# Editing a minibinder against a DUF995 domain-containing protein

The target is a DUF995 domain-containing protein from Phyllobacteriaceae.

Target sequence: MKTSYTNQETSGHGRFHGWFRGVSCILAGLVLSSGQVWATEQTVVPQNARVMTGVELYTLYRDKSWRWADGAGLMQDDGRTFKAVAGSGASTTWAEGRWIVTDSGKLCFKAAWHTQAGTFPDKTCFSHKTHDGTVYQKKEPSGDWYVFKNAEPTDDDEFNKLVREDLVSAELEAMQDPPQDKHVQ

Starting minibinder: QDDDLRVSLDLEYMDDDDEDEYLVYFDVEYGGERYLYILELSEEQFESVDENKDNPEEVFLEYKKYLR

Modelled complex:
């Protein structure tokens, strides 16, 4: 007697249930990990460094674009809206959602990422501590701590990638409403 | 009644693997100054705030005892 056993069921792909997660993680990690790419030396956060408050983070990030290697994210004050674009040409991705700050020292982006492979929800968080005017940052959950902003500003500060300028909205609008006329007849 | 108290509130929900986080942001204008408050809520408090969000000044005054 042969047990007929249907391997067409999604159970055979159960461990790949996160294919969208895999794509989102790769894209989100590349887009939002730009701050970690340049931190090659181990940073020691002082033991008495203080967790930054949500209000301190709000003030630090509001109405700024955070530049990364091939894109930017915008943290709008109005509605705490997060908007982002990344990549170039046909591989360009874009996102909309919210940015969140907490009294546990976190900045989080909770957004839907639009890619050629589909739309994927993502939440990416960064933790912050401060000591003597220096701000330390870590990408959650497993990134290394690095100096985000030195007390004495330097040209290498990741903080310099935060600019009080909208680097996102024009390209995002073009992505959402491409210049195609539906009246071809 | 506070003639120059203006409040807007905003609710945020973060789904975590271990525990959900429910947040309210109060953007408070009083005396020509802007104050931002952030408070973590229980699920029940979050639902109550959501049900009463058309009255943000009243919600703020109820919750301000929990603010830092």
């Amino acid at each position: 007697m042969k047990t007929s056993y249907t391997n067409q069921e999604t159970s055979g792909h159960g461990r790949f249930h996160g294919w969208f997660r895999g794509v989102s993680c790769i894209l989100a990690g590349l887009v939002l990990s730009s701050g970690q790419v340049w931190a090659t030396e181990q940073t020691v956060v002082p033991q008495n460094a203080r967790v930054m408050t949500g209000v301190e983070l709000y003030t630090l990030y509001r109405d700024k674009s955070w530049r990364w290697a091939d894109g930017a994210g915008l943290m709008q004050d109005d509605g705490r809206t997060f908007k982002a674009v990344a990549g170039s040409g046909a591989s360009t991705t874009w996102a909309e959602g919210r940015w969140i700050v907490t009294d546990s020292g976190k900045l989080c982006f909770k957004a839907a990422w639009h890619t050629q492979a589909g739309t994927f929800p993502d939440k990416t968080c960064f933790s912050h501590k401060t000591h003597d005017g220096t701000v330390y940052q870590k990408k959650e959950p497993s990134g290394d701590w690095y100096v985000f902003k030195n007390a004495e500003p330097t040209d290498d500060d990741e903080f310099n990638k935060l600019v009080r300028e909208d680097l996102v909205s024009a390209e995002l609008e073009a992505m959402q409403d491409p210049p195609q006329d539906k009246h071809v007849q | 009644q506070d003639d120059d108290l203006r409040v807007s509130l905003d609710l945020e929900y973060m789904d975590d693997d271990d525990e959900d986080e429910y947040l309210v942001y109060f953007d408070v204008e009083y005396g020509g100054e802007r104050y931002l408050y952030i408070l973590e809520l229980s699920e029940e408090q979050f639902e109550s705030v959501d049900e009463n969000k058309d009255n943000p000044e009243e919600v703020f005054l109820e919750y301000k005892k929990y603010l830092r």

All structures and binding effects here are computed predictions, not experimental measurements.

## Y13K

Problem: The binder's Tyr13, in its first strand, makes a backbone hydrogen bond to target Lys110. How does lysine compare?

Solution: The mutant is predicted to be neutral, so the starting sequence remains the working design. The pose shifts, but the bond survives, probably because it does not need a particular side chain.

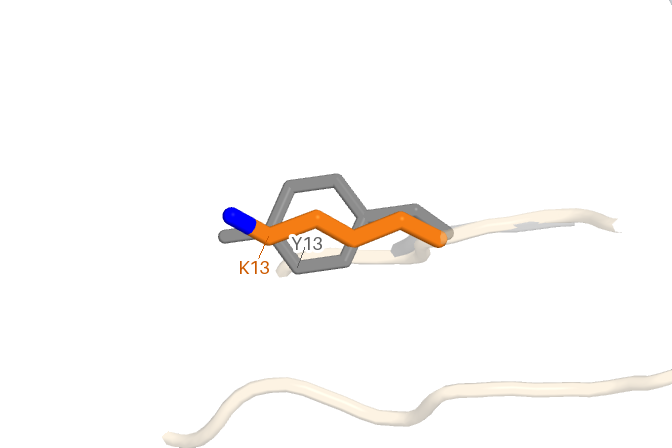
Y13K, with the old binder overlaid on the new pose and no target residue near enough to draw (old side chains are gray, new ones orange and target residues blue throughout). Here and below, any dashes link polar atoms that lie close in one sampled model; a bond that most other predictions lack is treated as absent in the text.

## D15E + D16L + L36I

Problem: In a binder loop, Asp15 makes a backbone hydrogen bond to target Lys123, which Asp16 grazes. Third-strand Leu36 rests against target Tyr58. What do these edits do together?

Solution: They are predicted to be beneficial and enter the working design. Glu15 and Ile36 keep the old contacts, Leu16 lies against target Lys106, and binder Glu21 gains a hydrogen bond to target Ser104. Leucine may suit the lysine's hydrocarbon stem, though no edit can be credited alone.

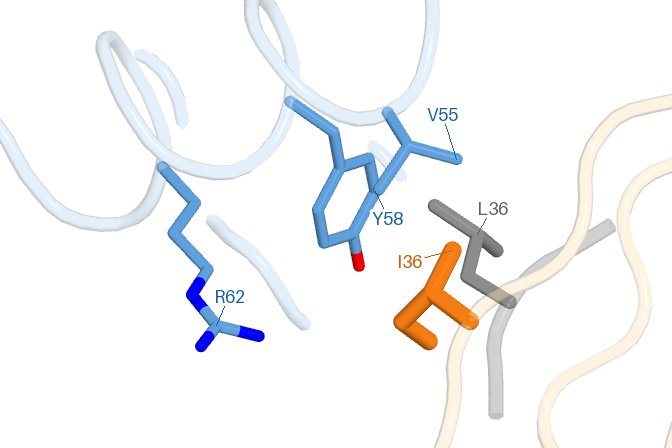
L36I beside target Val55, Tyr58 and Arg62.

## Y25F + R34N

Problem: Second-strand Tyr25 leans on target Arg80 and hydrogen-bonds to the target's Val101 backbone. Third-strand Arg34, though near the target's like-charged Arg62, forms a salt bridge with its Asp77 and a hydrogen bond with its Tyr58. How does this mutant fare?

Solution: It is predicted to be strongly deleterious and is dropped. Phe25 touches target Arg80 and Ile100 but has no hydroxyl to bond with, while Asn34 makes no lasting contact. Either loss of polar bonding could be responsible.

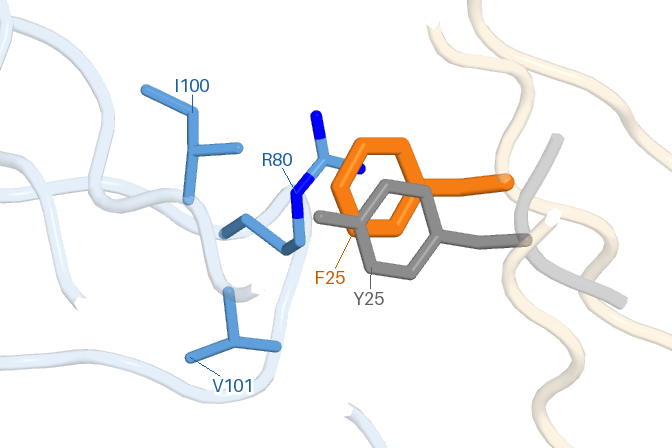
Y25F with target Arg80, Ile100 and Val101.

## R34F + I36E

Problem: Binder Arg34 bonds to target Asp77 and Tyr58, and Ile36 sits against that tyrosine. What follows from phenylalanine and glutamate here?

Solution: The pair is predicted to be strongly deleterious and is rejected. No reliable binding pose emerges. Plausibly, phenylalanine cannot replace the salt bridge, and a charge suits the aromatic ring poorly.

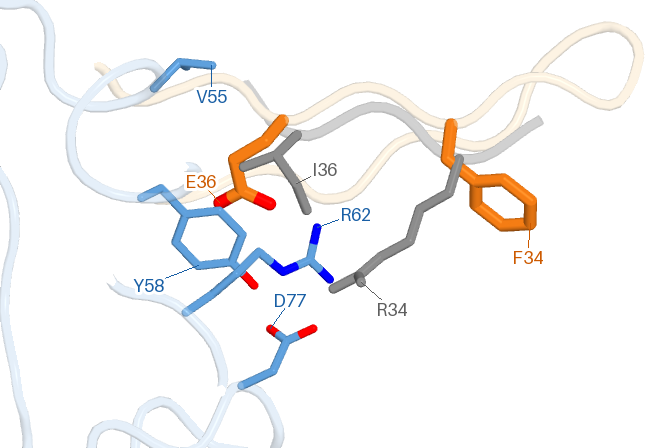
R34F + I36E near target Val55, Tyr58, Arg62 and Asp77.

## D10Y + L11I

Problem: First-strand Asp10 forms salt bridges with target Arg80 and Arg98, while Leu11 only brushes Arg98. What is the effect of editing both?

Solution: The effect is predicted to be strongly deleterious, and the working design stands. Tyr10 lies against target Arg80, and Ile11 has no stable contact. Losing the acid beside two arginines is the likelier cause.

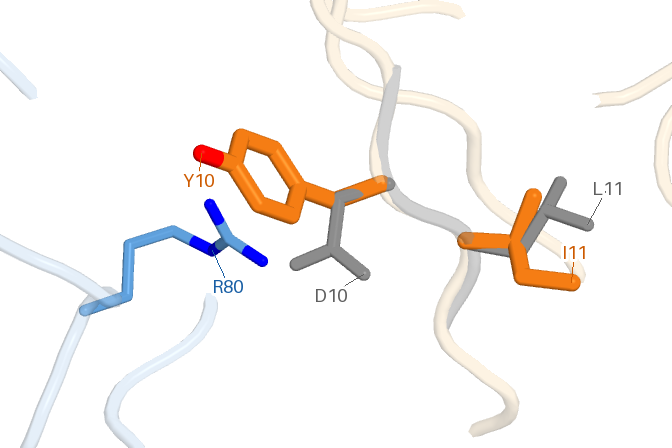
D10Y + L11I near target Arg80, with the old binder overlaid on the new pose.

## E15Q + E21L + I38Q

Problem: Binder Glu15 bonds through the backbone to target Lys123. Second-strand Glu21 touches target Thr102 and hydrogen-bonds to Ser104, and third-strand Ile38 covers target Gly54 and Val55. How does this combination compare?

Solution: It is predicted to be neutral and is not kept. Gln15 retains the backbone bond, and Leu21 retains only the Thr102 contact. Gln38 now touches target Thr102 and hydrogen-bonds to the backbone of Val101 and Asp103, so gains may offset losses.

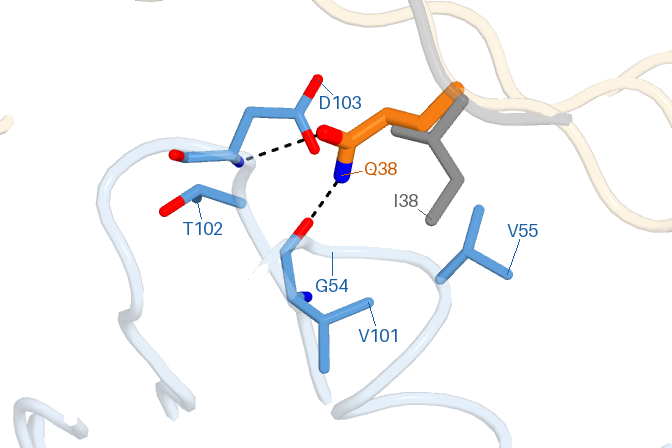
I38Q among target Gly54, Val55, Val101, Thr102 and Asp103.

## M14L

Problem: First-strand Met14 nestles against target Ile100, Cys108 and Lys110. What happens with leucine?

Solution: This edit is predicted to be beneficial and joins the working design. Leu14 contacts target Ile100 and Cys108. No new contact explains the gain, but a less flexible hydrophobic side chain may fit this patch at a lower entropic cost.

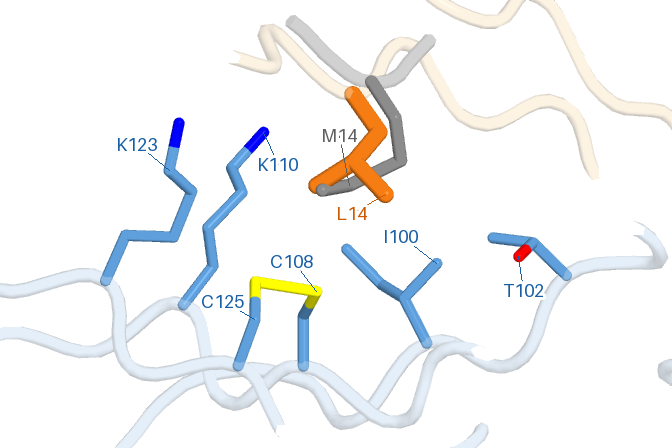
M14L facing target Ile100, Cys108, Lys110 and their neighbors.

## D10F + E40S

Problem: Binder Asp10 pairs with target Arg80 and Arg98, while third-strand Glu40 has no regular partner. What do these replacements bring?

Solution: The mutant is predicted to be deleterious and is set aside. The pose moves, Phe10 scarcely reaches target Arg80, and Ser40 finds no partner. Binder Glu12 also loses a salt bridge to target Lys110. Weaker charge pairing probably outweighs binder Tyr25's added packing against target Val101.

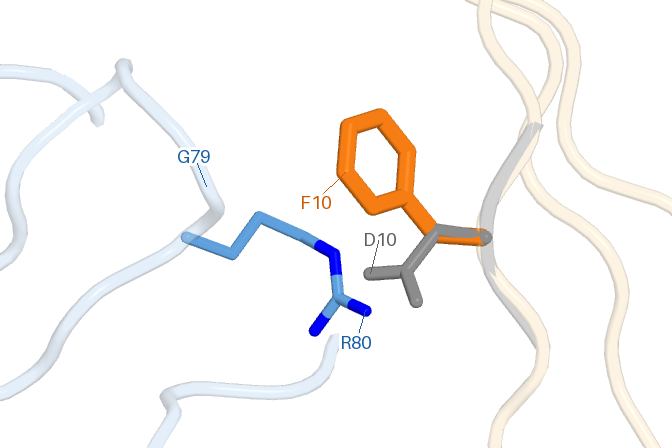
D10F near target Gly79 and Arg80, with the old binder overlaid on the new pose.

## D10F + E33N + I36L

Problem: Binder Asp10 bridges target Arg80 and Arg98, third-strand Glu33 has no persistent contact, and Ile36 meets target Tyr58. How does this set perform?

Solution: It is predicted to be strongly deleterious and is discarded. Leu36 still meets Tyr58 and Asn33 stays unengaged, but Phe10 only skims the arginines. In the shifted pose, binder Glu12 loses its bridges to target Arg80 and Lys110. Binder Asp27 picks up Arg80, apparently without making up the loss.

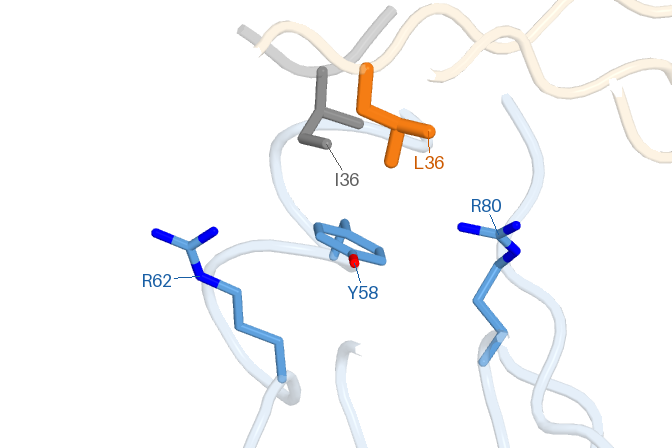
I36L with target Tyr58, Arg62 and Arg80.

## E12V + D17F + R34T

Problem: First-strand Glu12 forms salt bridges with target Arg80, Arg98 and Lys110 and touches Ile100. Loop residue Asp17 grazes target Pro141, and Arg34 bonds to target Asp77 and Tyr58. What results from replacing these charges?

Solution: The result is predicted to be deleterious and is not adopted. The pose shifts, Val12 keeps only Ile100, and Thr34 disengages. Phe17 settles against Pro141 and binder Asp27 pairs with target Arg80, but these gains seem too small to replace the lost bridges.

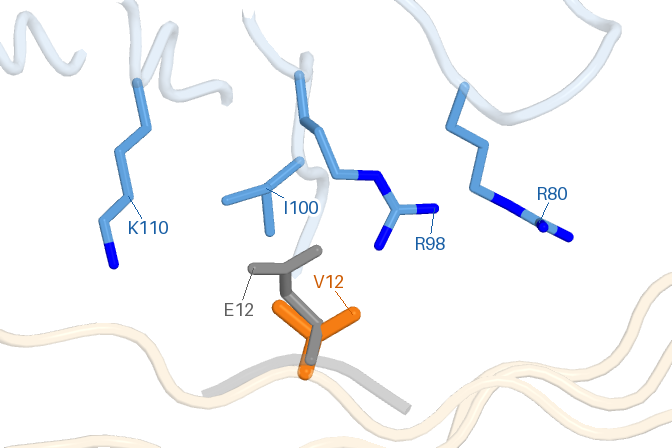
E12V amid target Arg80, Arg98, Ile100 and Lys110.

## L11K + Y25R + E40R

Problem: Binder Leu11 brushes target Arg98, Tyr25 engages target Arg80 and the Val101 backbone, and Glu40 has no steady partner. What do basic residues do here?

Solution: Together they are predicted to be strongly deleterious and are left out. Arg25 touches target Tyr58 and pairs with Asp77, but gives up the backbone bond and crowds the positive Arg80. Lys11 grazes target Arg80 and Arg98, and Arg40 remains free. Repulsion and the missing hydrogen bond may both contribute.

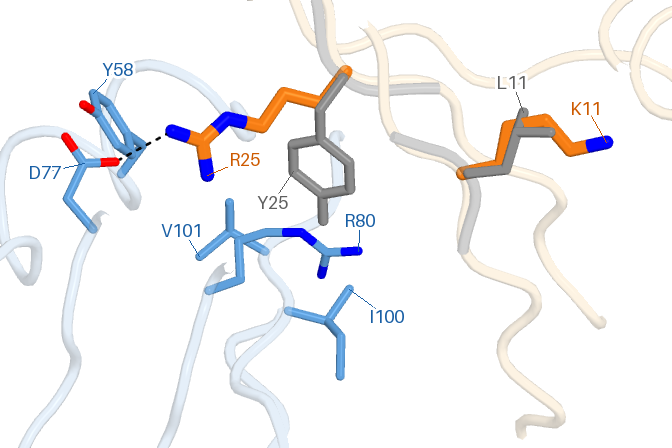
L11K + Y25R near target Tyr58, Asp77, Arg80, Ile100 and Val101.

## Q45Y + R68Y

Problem: Neither Gln45, in the binder's first helix, nor its terminal Arg68 holds a contact with the target. How do tyrosines compare?

Solution: They are predicted to be deleterious, and the working design is unchanged. Neither tyrosine engages the target steadily, so the contacts do not explain the decline.

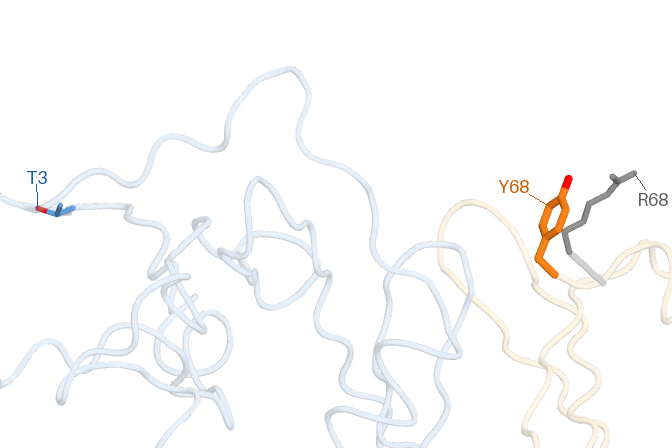
R68Y near target Thr3.

## L23H

Problem: Second-strand Leu23 lightly touches target Ile100, Val101 and Thr102. What does histidine do there?

Solution: Histidine is predicted to be deleterious and is not retained. It rests on target Thr102, while binder Glu21 loses that contact and Glu12 loses its bridge to target Lys110. A polar ring may fit awkwardly here.

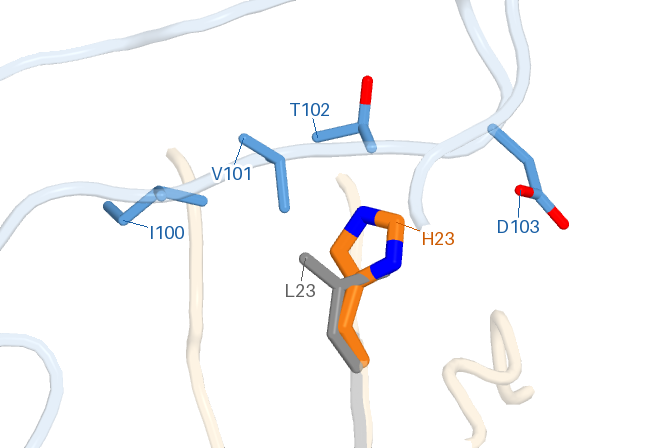
L23H beside target Ile100, Val101, Thr102 and Asp103.

## E21R + L39F + Y66E

Problem: Binder Glu21 contacts target Thr102 and Ser104. Third-strand Leu39 and second-helix Tyr66 have no lasting target contacts. Where do these edits lead?

Solution: The mutant is predicted to be neutral and is passed over. The pose shifts, Arg21 only just reaches Ser104, and Phe39 and Glu66 remain unengaged. Binder Leu23 packs against target Thr102, perhaps compensating. Glu21's hydrogen bond appears dispensable.

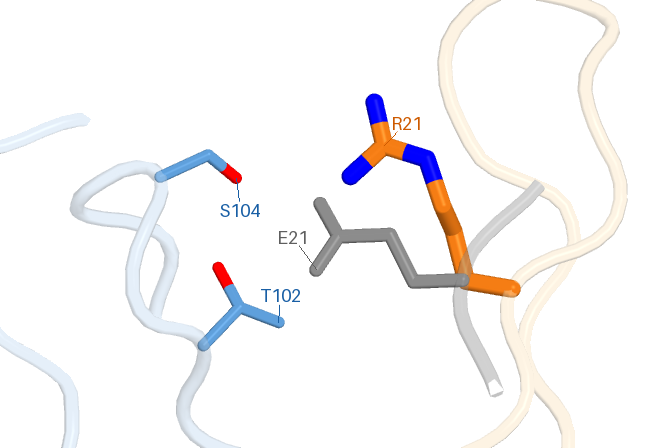
E21R with target Thr102 and Ser104.

## E12R + L39F

Problem: Binder Glu12 pairs with target Arg80, Arg98 and Lys110 and touches Ile100, while Leu39 has no regular contact. What is the outcome of this pair?

Solution: It is predicted to be strongly deleterious and is abandoned. No dependable pose is found. Because L39F also appeared in a neutral mutant, the likely cause is placing arginine among the target's positive charges.

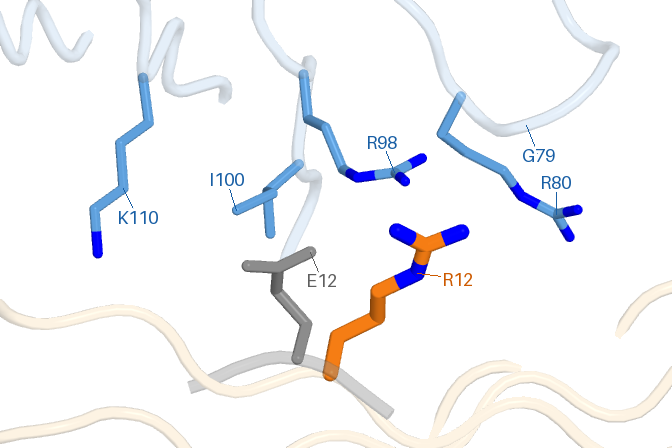
E12R near target Gly79, Arg80, Arg98, Ile100 and Lys110.

## E40N

Problem: Binder Glu40 makes no consistent contact with the target. How does asparagine fare?

Solution: The edit is predicted to be neutral and is not taken up. Asn40 touches target Asp103 and hydrogen-bonds to its backbone, while binder Leu23 and Tyr25 pack against target Thr102 and Val101, respectively. Added contacts do not guarantee a predicted gain.

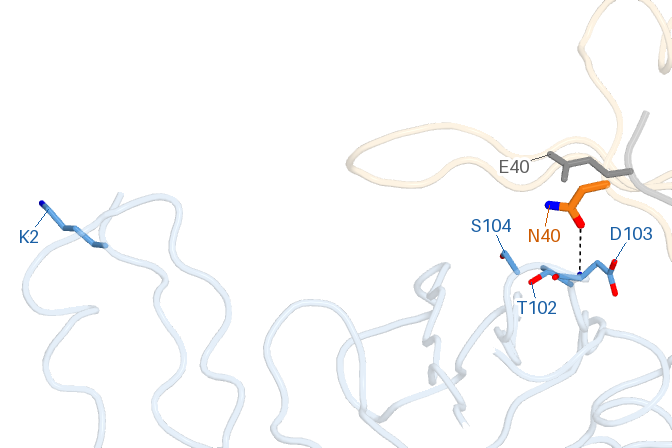
E40N near target Lys2, Thr102, Asp103 and Ser104.

## L23V + E40N

Problem: Binder Leu23 skims target Ile100, Val101 and Thr102, and Glu40 lacks a steady partner. What do valine and asparagine do together?

Solution: The combination is predicted to be beneficial and becomes the working design. Val23 sits against target Thr102, and Asn40 again bonds to the Asp103 backbone. As the pose shifts, binder Glu21 leaves Thr102 and pairs with target Lys106, Tyr25 packs against target Val101, and Ile38 reaches target Tyr58. Since E40N alone is neutral, valine seems to tip the balance, perhaps because its smaller size lets the surfaces settle together. It may still need Asn40.

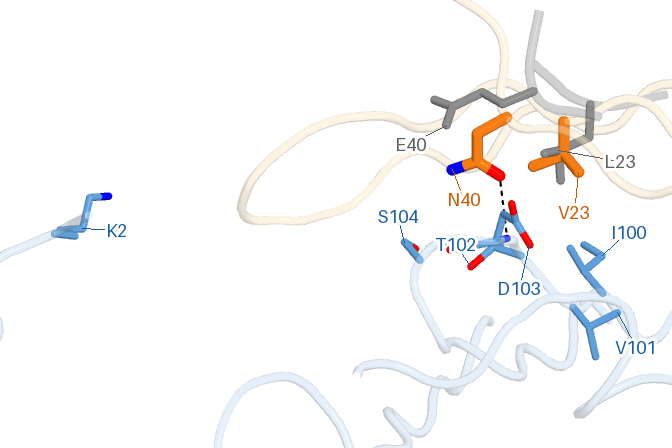
L23V + E40N near target Ile100, Val101, Thr102, Asp103 and their neighbors.

## What this target wants from a binder

The best design carries M14L + D15E + D16L + L23V + L36I + E40N. It is predicted to be strongly beneficial relative to the start, with a confidently modelled interface.

Final sequence: QDDDLRVSLDLEYLELDDEDEYVVYFDVEYGGERYIYILNLSEEQFESVDENKDNPEEVFLEYKKYLR

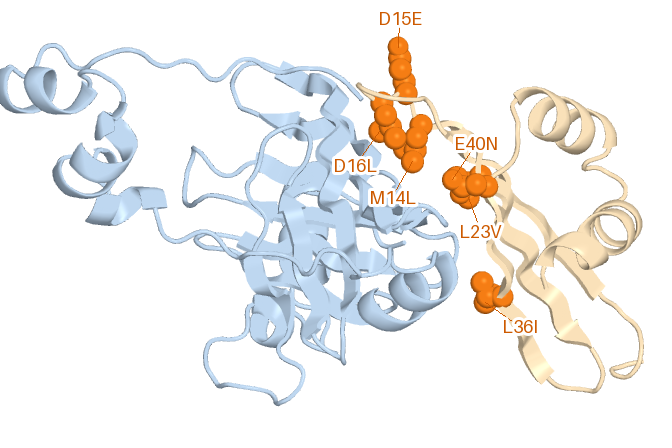
The final complex, with the target pale blue, the binder pale orange and the changed side chains as orange spheres.

The predictions favor acids at binder positions 10 and 12, facing target Arg80 and Arg98, with Glu12 also reaching Lys110. They favor keeping Tyr25 for its bond to the target's Val101 backbone, and Arg34 for target Asp77 and Tyr58. Every mutant replacing one of these fares worse, though always alongside other edits.

Aliphatic side chains supply the favored packing: binder Leu14 on target Ile100 and Cys108, Leu16 on Lys106, Val23 on Thr102, and Ile36 and Ile38 around Tyr58. Binder positions 13 and 15 bond through the backbone and, like 21 and 38, appear more tolerant. Asn40 adds a bond to target Asp103 but brings no predicted gain alone.

The predictions argue against aromatic rings at binder position 10, positive charge at 12 or 25, histidine at 23, and trading salt bridges for nonpolar contact.